Target, the glycine cleavage system H protein from Pseudomonadota: MNAIENNYKFATTHEWVKDNGDGTVLVGISQRAQELLGDVVFVELPEEGDITTAGENFSLIESVKAASDVYAPVSGEVLAVNEALDDSPETVNESPFDEGWIAKIKLSDPADLDNLMSYERYLASLED

Starting minibinder: SYDAALREYERRKGRKLTREEQKEFVREIIGHFTAEELLRIRRSIPGRPSYRDFLAALLRALRQ

Predicted structure:
Amino acid sequence: MNAIENNYKFATTHEWVKDNGDGTVLVGISQRAQELLGDVVFVELPEEGDITTAGENFSLIESVKAASDVYAPVSGEVLAVNEALDDSPETVNESPFDEGWIAKIKLSDPADLDNLMSYERYLASLED
Amino acid sequence: SYDAALREYERRKGRKLTREEQKEFVREIIGHFTAEELLRIRRSIPGRPSYRDFLAALLRALRQ
């Protein structure tokens, strides 16, 4: 999708970042990540006010097949979390790039986005 | 509680579990349920449970 390519960036650990253009971002996991996990049954959301550090875990996803730490792709402050995942964790499988977002983060350092991959580079990294 | 269940399992095994072995312990608990059952149990817990609260609820369900 063109929208994914334009304002999304990706970590090697399969998290995506959607740049909102106002110093905030949304964070979730990619289509590939949800495929590797299988049926998601629990998401441990961060709390509003939590401080994230790029590269450190800040959430956890449990599936019938595996558990996966979700690593913060950027440093900042959690402004909001996707509360729908409390009752409907399968949304991560059904709509990973849209409704399945995990957290909204206020960037402490906008340069963190420069450390992330474009969608094309991310997809190319999966082939190796 | 989850901690109590983990300690009992370690007692039967005769040693403490490594971090990787604790992940396998959690996999064993999860493996008693289908995806549908896991979602049903999650939804039965009011509010926003921690991961430990979720695991504790699974352990309670196994005792029934």

All structures and binding outcomes described here were predicted by computer, and none was measured in an assay.

The first variant carried the binder swaps Arg42→Lys + Phe54→Gln. Arg42, on helix 3, had lain against target Phe42 and held target Asp86 through a salt bridge and a backbone hydrogen bond. Phe54, on helix 4, had rested on the same phenylalanine. The swaps greatly loosened the predicted grip, and the starting design remained the running best. No reliable bound arrangement emerged. Lysine has less hydrogen-bonding capacity than arginine, and glutamine has no ring, so either swap could have been responsible.

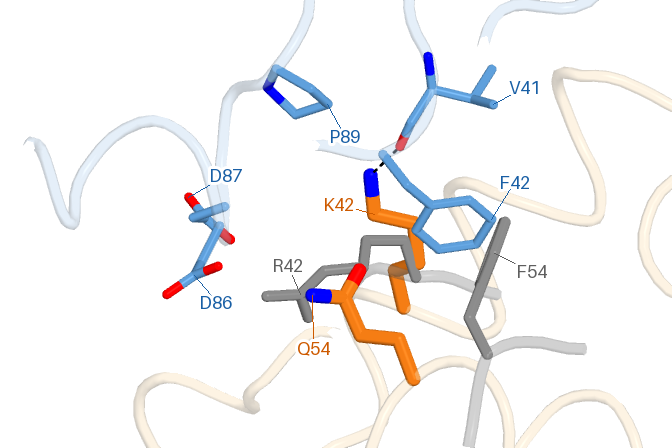
Arg42→Lys + Phe54→Gln near target Phe42 and Asp86, with old side chains in gray, new ones in orange and target residues in blue. Each close-up shows one of several predicted models, with close polar atoms joined by dashes; the text counts only contacts that most of the models share.

Ser50→Asn changed a binder loop residue that only grazed target Phe42 and Glu44. In this binder, the swap left predicted binding about the same, and it was not kept. Asparagine made equally marginal contact, suggesting that one small polar side chain served as well as the other.

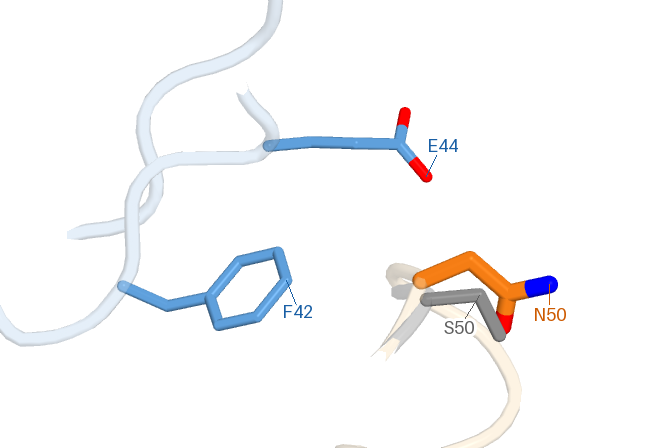
Ser50→Asn beside target Phe42 and Glu44.

Tyr51→Arg replaced a helix 4 residue that had nestled against target Phe42, Leu60 and Glu62, hydrogen-bonding to Glu62 and, through its backbone, to Glu44. The computed binding outlook was roughly neutral, and tyrosine stayed. Arginine lay along target Phe42, Glu44 and Leu60 and formed a salt bridge with Glu62, while several contacts shifted elsewhere. Its long stem and charged tip probably stood in for the ring and hydroxyl.

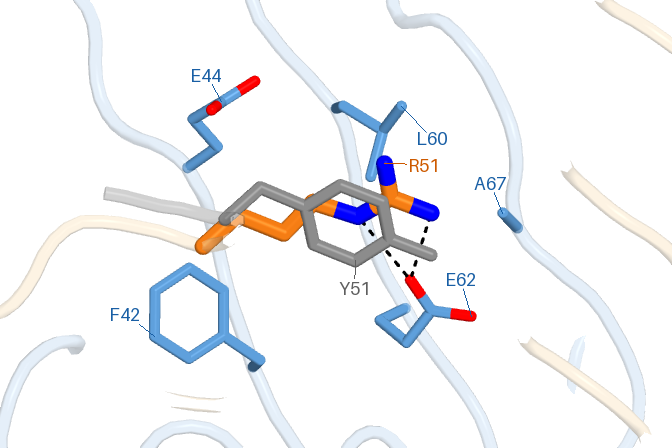
Tyr51→Arg among target Phe42, Glu44, Leu60 and Glu62.

Ile30→Trp + Arg42→Glu altered binder Ile30, which leaned on target Glu62 from helix 2, and the arginine paired with target Asp86. With these swaps introduced, the verdict for predicted binding was severe impairment, and both were dropped. The binder could not be placed with confidence. Glutamate would plausibly repel Asp86, and tryptophan might crowd its neighbors, but the effects were not separated.

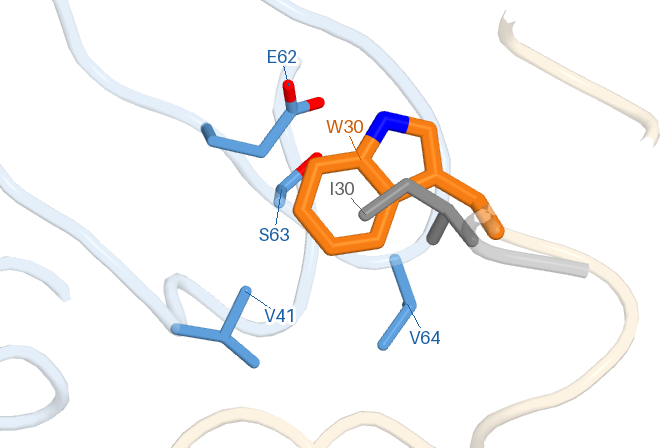
Ile30→Trp, overlaid on the earlier design's pose, near target Val41, Glu62, Ser63 and Val64.

Tyr51→Phe removed the hydroxyl from the binder tyrosine that hydrogen-bonded to target Glu62. Predicted affinity decreased relative to the running best, and the variant was set aside. Its position on the target was uncertain. Since arginine had been tolerated here, a polar link to Glu62 seemed to matter more than an aromatic ring.

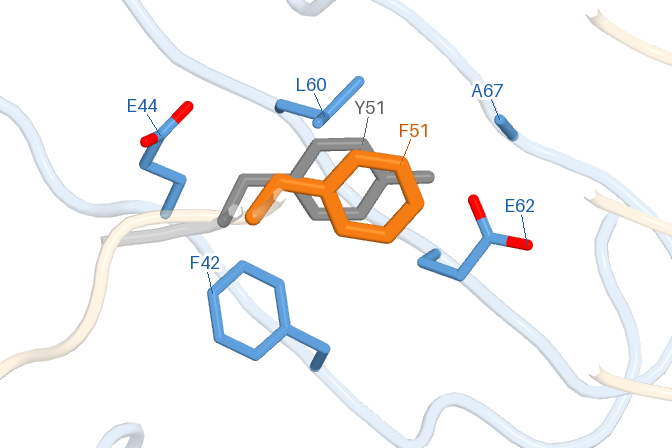
Tyr51→Phe with target Phe42, Leu60 and Glu62.

Arg42→Trp put a bulky ring in place of the binder arginine that contacted target Phe42 and Asp86. Carrying this swap, the modelled complex appeared far less stable than the running best, so arginine stayed. No dependable binding geometry was found. Tryptophan cannot form a salt bridge, and this single swap suggested that arginine's charge and shape were important beside Asp86.

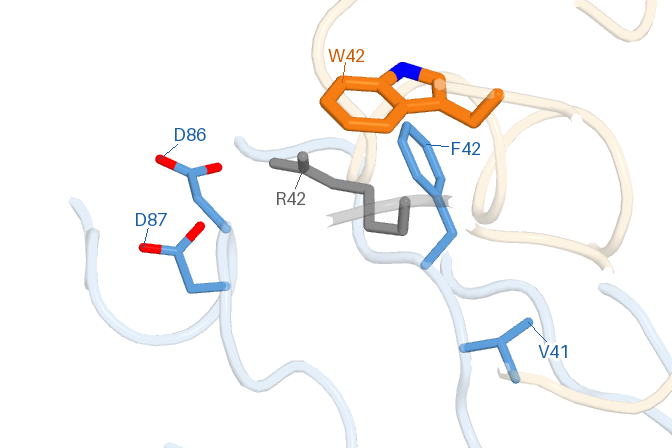
Arg42→Trp, overlaid on the earlier design's pose, near target Phe42, Asp86 and Asp87.

Ala35→Lys lengthened a helix 3 residue that had only brushed target Asp39, Val41 and Val64. The binder's predicted grip was thereby tightened, and this variant became the running best. Lysine reached target Asp39, lying against it and forming a salt bridge. The gain probably came from pairing with an acidic group that alanine was too short and too nonpolar to engage.

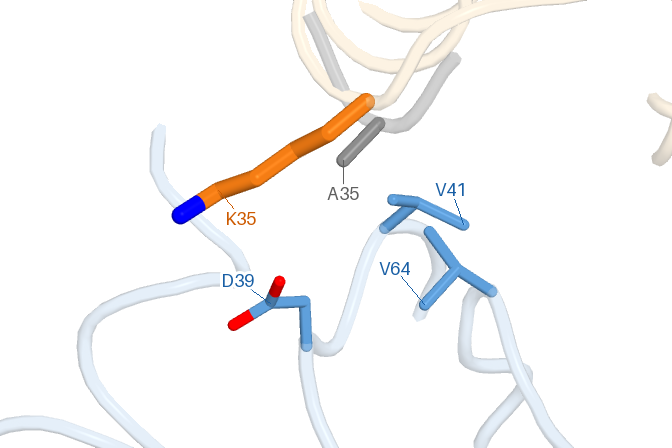
Ala35→Lys beside target Asp39, Val41 and Val64.

Arg27→Leu + Phe54→Ile was built on the Lys35 design. Binder Arg27, on helix 2, had formed a salt bridge with target Glu62 and hydrogen bonds to the target backbone from Ser63 to Lys65, while binder Phe54 touched target Phe42. The pair reduced predicted binding and was discarded. Leucine touched only target Ala66, whereas isoleucine still met Phe42. Losing either the polar contacts or the ring may have outweighed a new salt bridge between binder Arg19 and target Glu44.

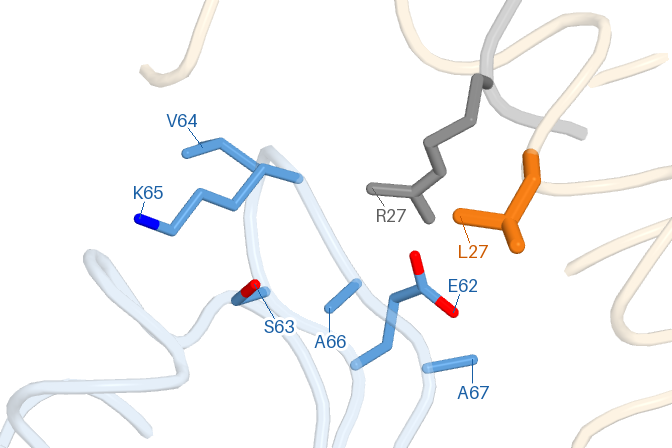
Arg27→Leu alongside the target stretch from Glu62 to Ala67.

Lys35→Val + Tyr51→Asp changed the binder lysine paired with target Asp39 and the tyrosine seated on target Phe42, Leu60 and Glu62. The computed binding outlook was strongly negative, and neither swap was retained. The model gave no trustworthy placement. Valine could not keep the salt bridge, and aspartate would bring negative charge near target Glu44 and Glu62, so both may have contributed.

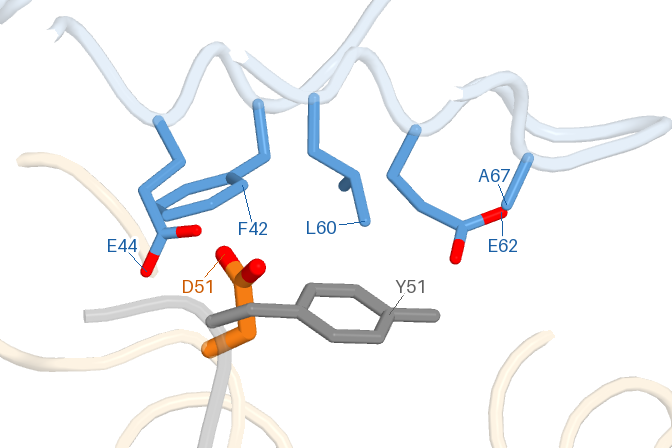
Tyr51→Asp, overlaid on the earlier design's pose, among target Phe42, Glu44, Leu60 and Glu62.

Val26→Lys placed a positive charge on helix 2, where valine had made glancing contact with target Glu62. The verdict for predicted binding was impairment, and valine stayed. Despite the nearby acid, lysine found no lasting partner on the target. An opposite charge was apparently of little use without the geometry to form a pair.

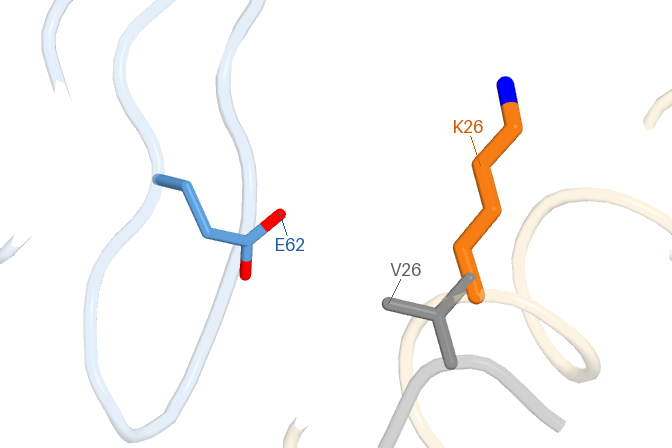
Val26→Lys near target Glu62.

Pro49→Tyr replaced a binder loop residue that lightly touched target Phe42. Predicted affinity fell far below that of the running best, and the swap was rejected. The bound structure was too uncertain for contacts to explain the loss. Proline restricts the backbone and may have held the loop between helices 3 and 4 in a useful shape.

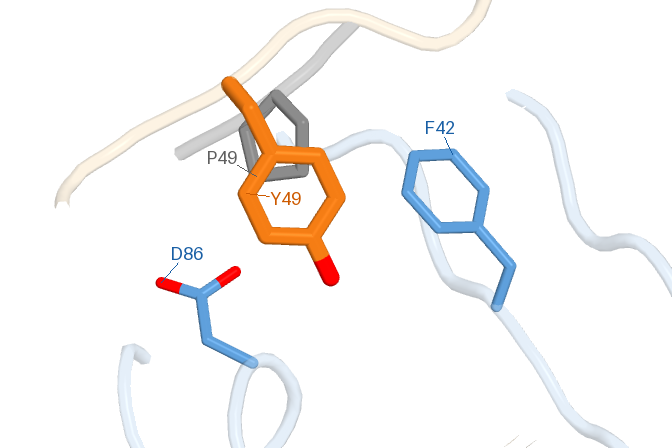
Pro49→Tyr near target Phe42 and Asp86.

Leu38→Glu introduced an acid on helix 3, where leucine had sat against target Val41. With this swap, the modelled complex looked much less stable than the running best, which was retained. No clear binding mode emerged. Burying a charge against valine would cost favorable interactions with water and offer no partner in return, which probably explained the loss.

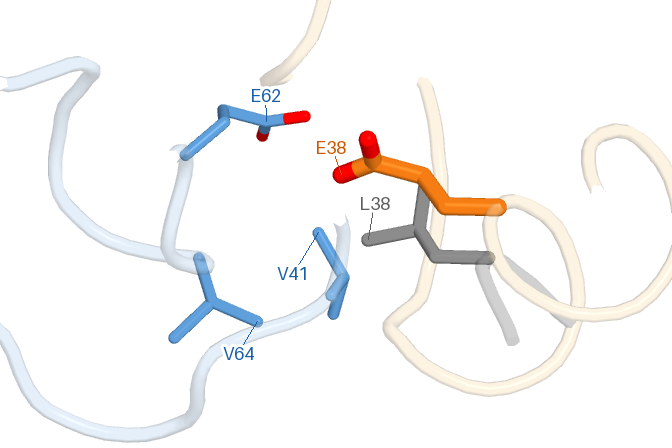
Leu38→Glu with target Val41, Glu62 and Val64.

Tyr51→Phe was then tried in the Lys35 design, where the binder tyrosine still hydrogen-bonded to target Glu62. The predicted grip was greatly loosened, and tyrosine was kept. Phenylalanine preserved the packing against target Phe42, Leu60 and Glu62 and the backbone bond to Glu44. Only the hydrogen bond to Glu62 disappeared, strengthening the inference that this position needed a donor.

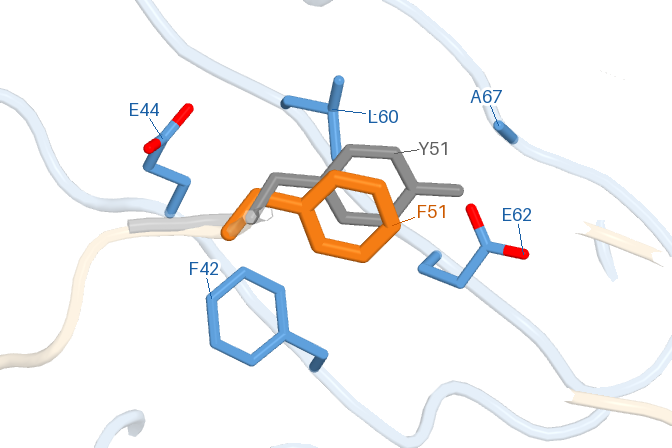
Tyr51→Phe among target Phe42, Glu44, Leu60 and Glu62.

Arg27→Gln + Arg43→Lys exchanged two binder arginines. Arg27 had engaged target Glu62 and the backbone just beyond it, while Arg43, on helix 3, had bonded to the backbone of target Asp87 and formed a salt bridge with target Glu90. Together the swaps boosted predicted binding, and both joined Lys35 in the running best. Glutamine only skimmed target Glu62, Ala66 and Ala67, and lysine scarcely reached Asp87. Elsewhere, binder Arg19 gained a salt bridge with target Glu44 and contact with target Leu60, while binder Glu20 approached the like-charged target Asp69. The binder may have settled differently, but those same contacts had appeared with Arg27→Leu + Phe54→Ile, so they did not fully explain the gain. Neither swap could be credited alone.

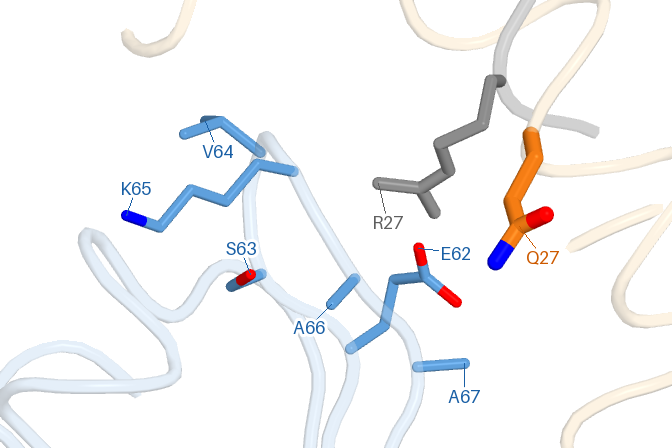
Arg27→Gln alongside the target stretch from Glu62 to Ala67.

Val26→His changed a binder valine that now rested against target Glu62. The computed binding outlook was strongly negative, and the swap was abandoned. Histidine made no consistent target contact. Binder Gln27 gained a hydrogen bond to Glu62, but binder Arg19 lost its hold on target Glu44 and Leu60. Taken with the lysine result, this suggested that position 26 suited a compact nonpolar residue.

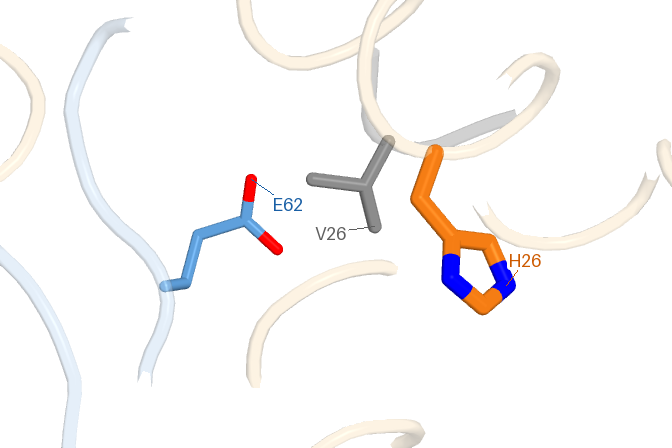
Val26→His near target Glu62.

Ser50→Tyr enlarged the binder loop residue at the fringe of target Phe42 and Glu44. Once it was introduced, the predicted verdict was impaired binding, and serine stayed. Tyrosine touched and hydrogen-bonded to target Glu47, and binder Gln27 gained hydrogen bonds too. However, binder Arg19 left target Glu44 and Leu60, and binder Val26 left target Glu62. Unlike the smaller asparagine, the ring may have shifted the binder away from more useful contacts.

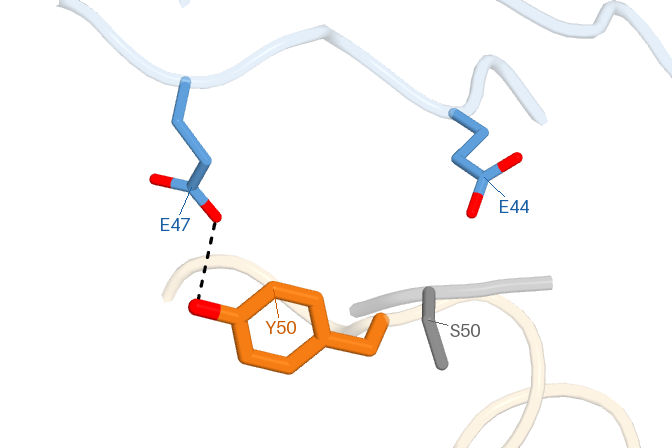
Ser50→Tyr beside target Glu44 and Glu47.

Leu38→Ile moved the branch point of the binder side chain lying on target Val41. Predicted affinity increased relative to the running best, and the swap was kept. Isoleucine still met Val41. Binder Gln27 gained hydrogen bonds to target Glu62 and the Ser63 backbone, plus contact with target Lys65, while binder Ile30 came off Glu62. The new shape probably adjusted the fit while preserving the nonpolar character that glutamate had lacked.

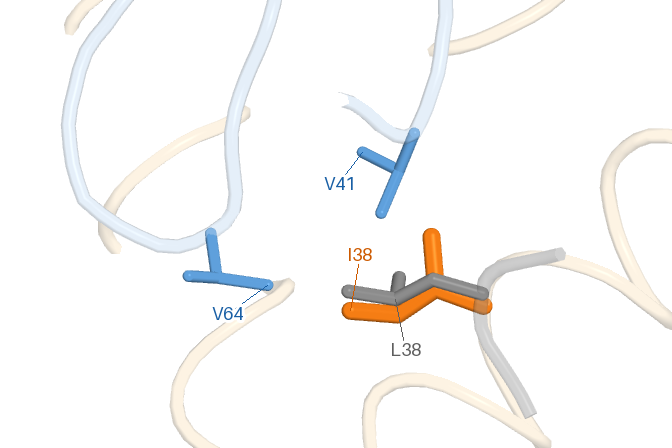
Leu38→Ile beside target Val41 and Val64.

The best design overall carried Arg27→Gln + Ala35→Lys + Leu38→Ile + Arg43→Lys. It was predicted to bind far better than the starting design, and its interface was modelled with confidence.

Final sequence: SYDAALREYERRKGRKLTREEQKEFVQEIIGHFTKEEILRIRKSIPGRPSYRDFLAALLRALRQ

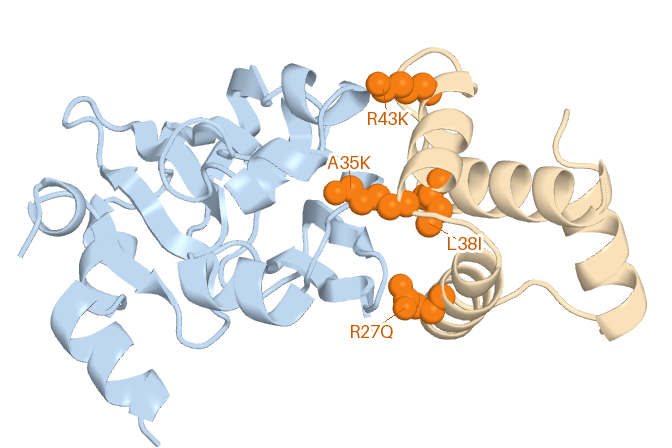
The whole final complex, with the target in pale blue, the binder in pale orange and the side chains that differ from the start as orange spheres.

Overall, the predictions favored a binder that covered the target's nonpolar Val41, Phe42 and Leu60 and met the surrounding acids with well-placed positive charges. Binder position 42 called for arginine, spanning target Phe42 and Asp86. Position 51 needed a side chain that could both pack and donate a hydrogen bond to target Glu62, as tyrosine or arginine could. On the binder's nonpolar face, isoleucine was preferred at 38, valine at 26 and proline at 49. Binder Ile30, Leu39 and Phe54 added packing, although their separate contributions were not tested.

Around that core, the predictions favored binder Lys35 opposite target Asp39, and binder Gln27 and Lys43 as a pair. In the final model, binder Arg19, Lys23 and Arg48 supplied further salt bridges to the target's acids. The changes to avoid were replacing binder Arg42 or Pro49, removing the donor at 51, putting an acid at 38, and placing larger polar residues at 26 or a bulky ring at 50. Acids at binder positions 42 and 51 also looked unfavorable, though each was tried only alongside another swap.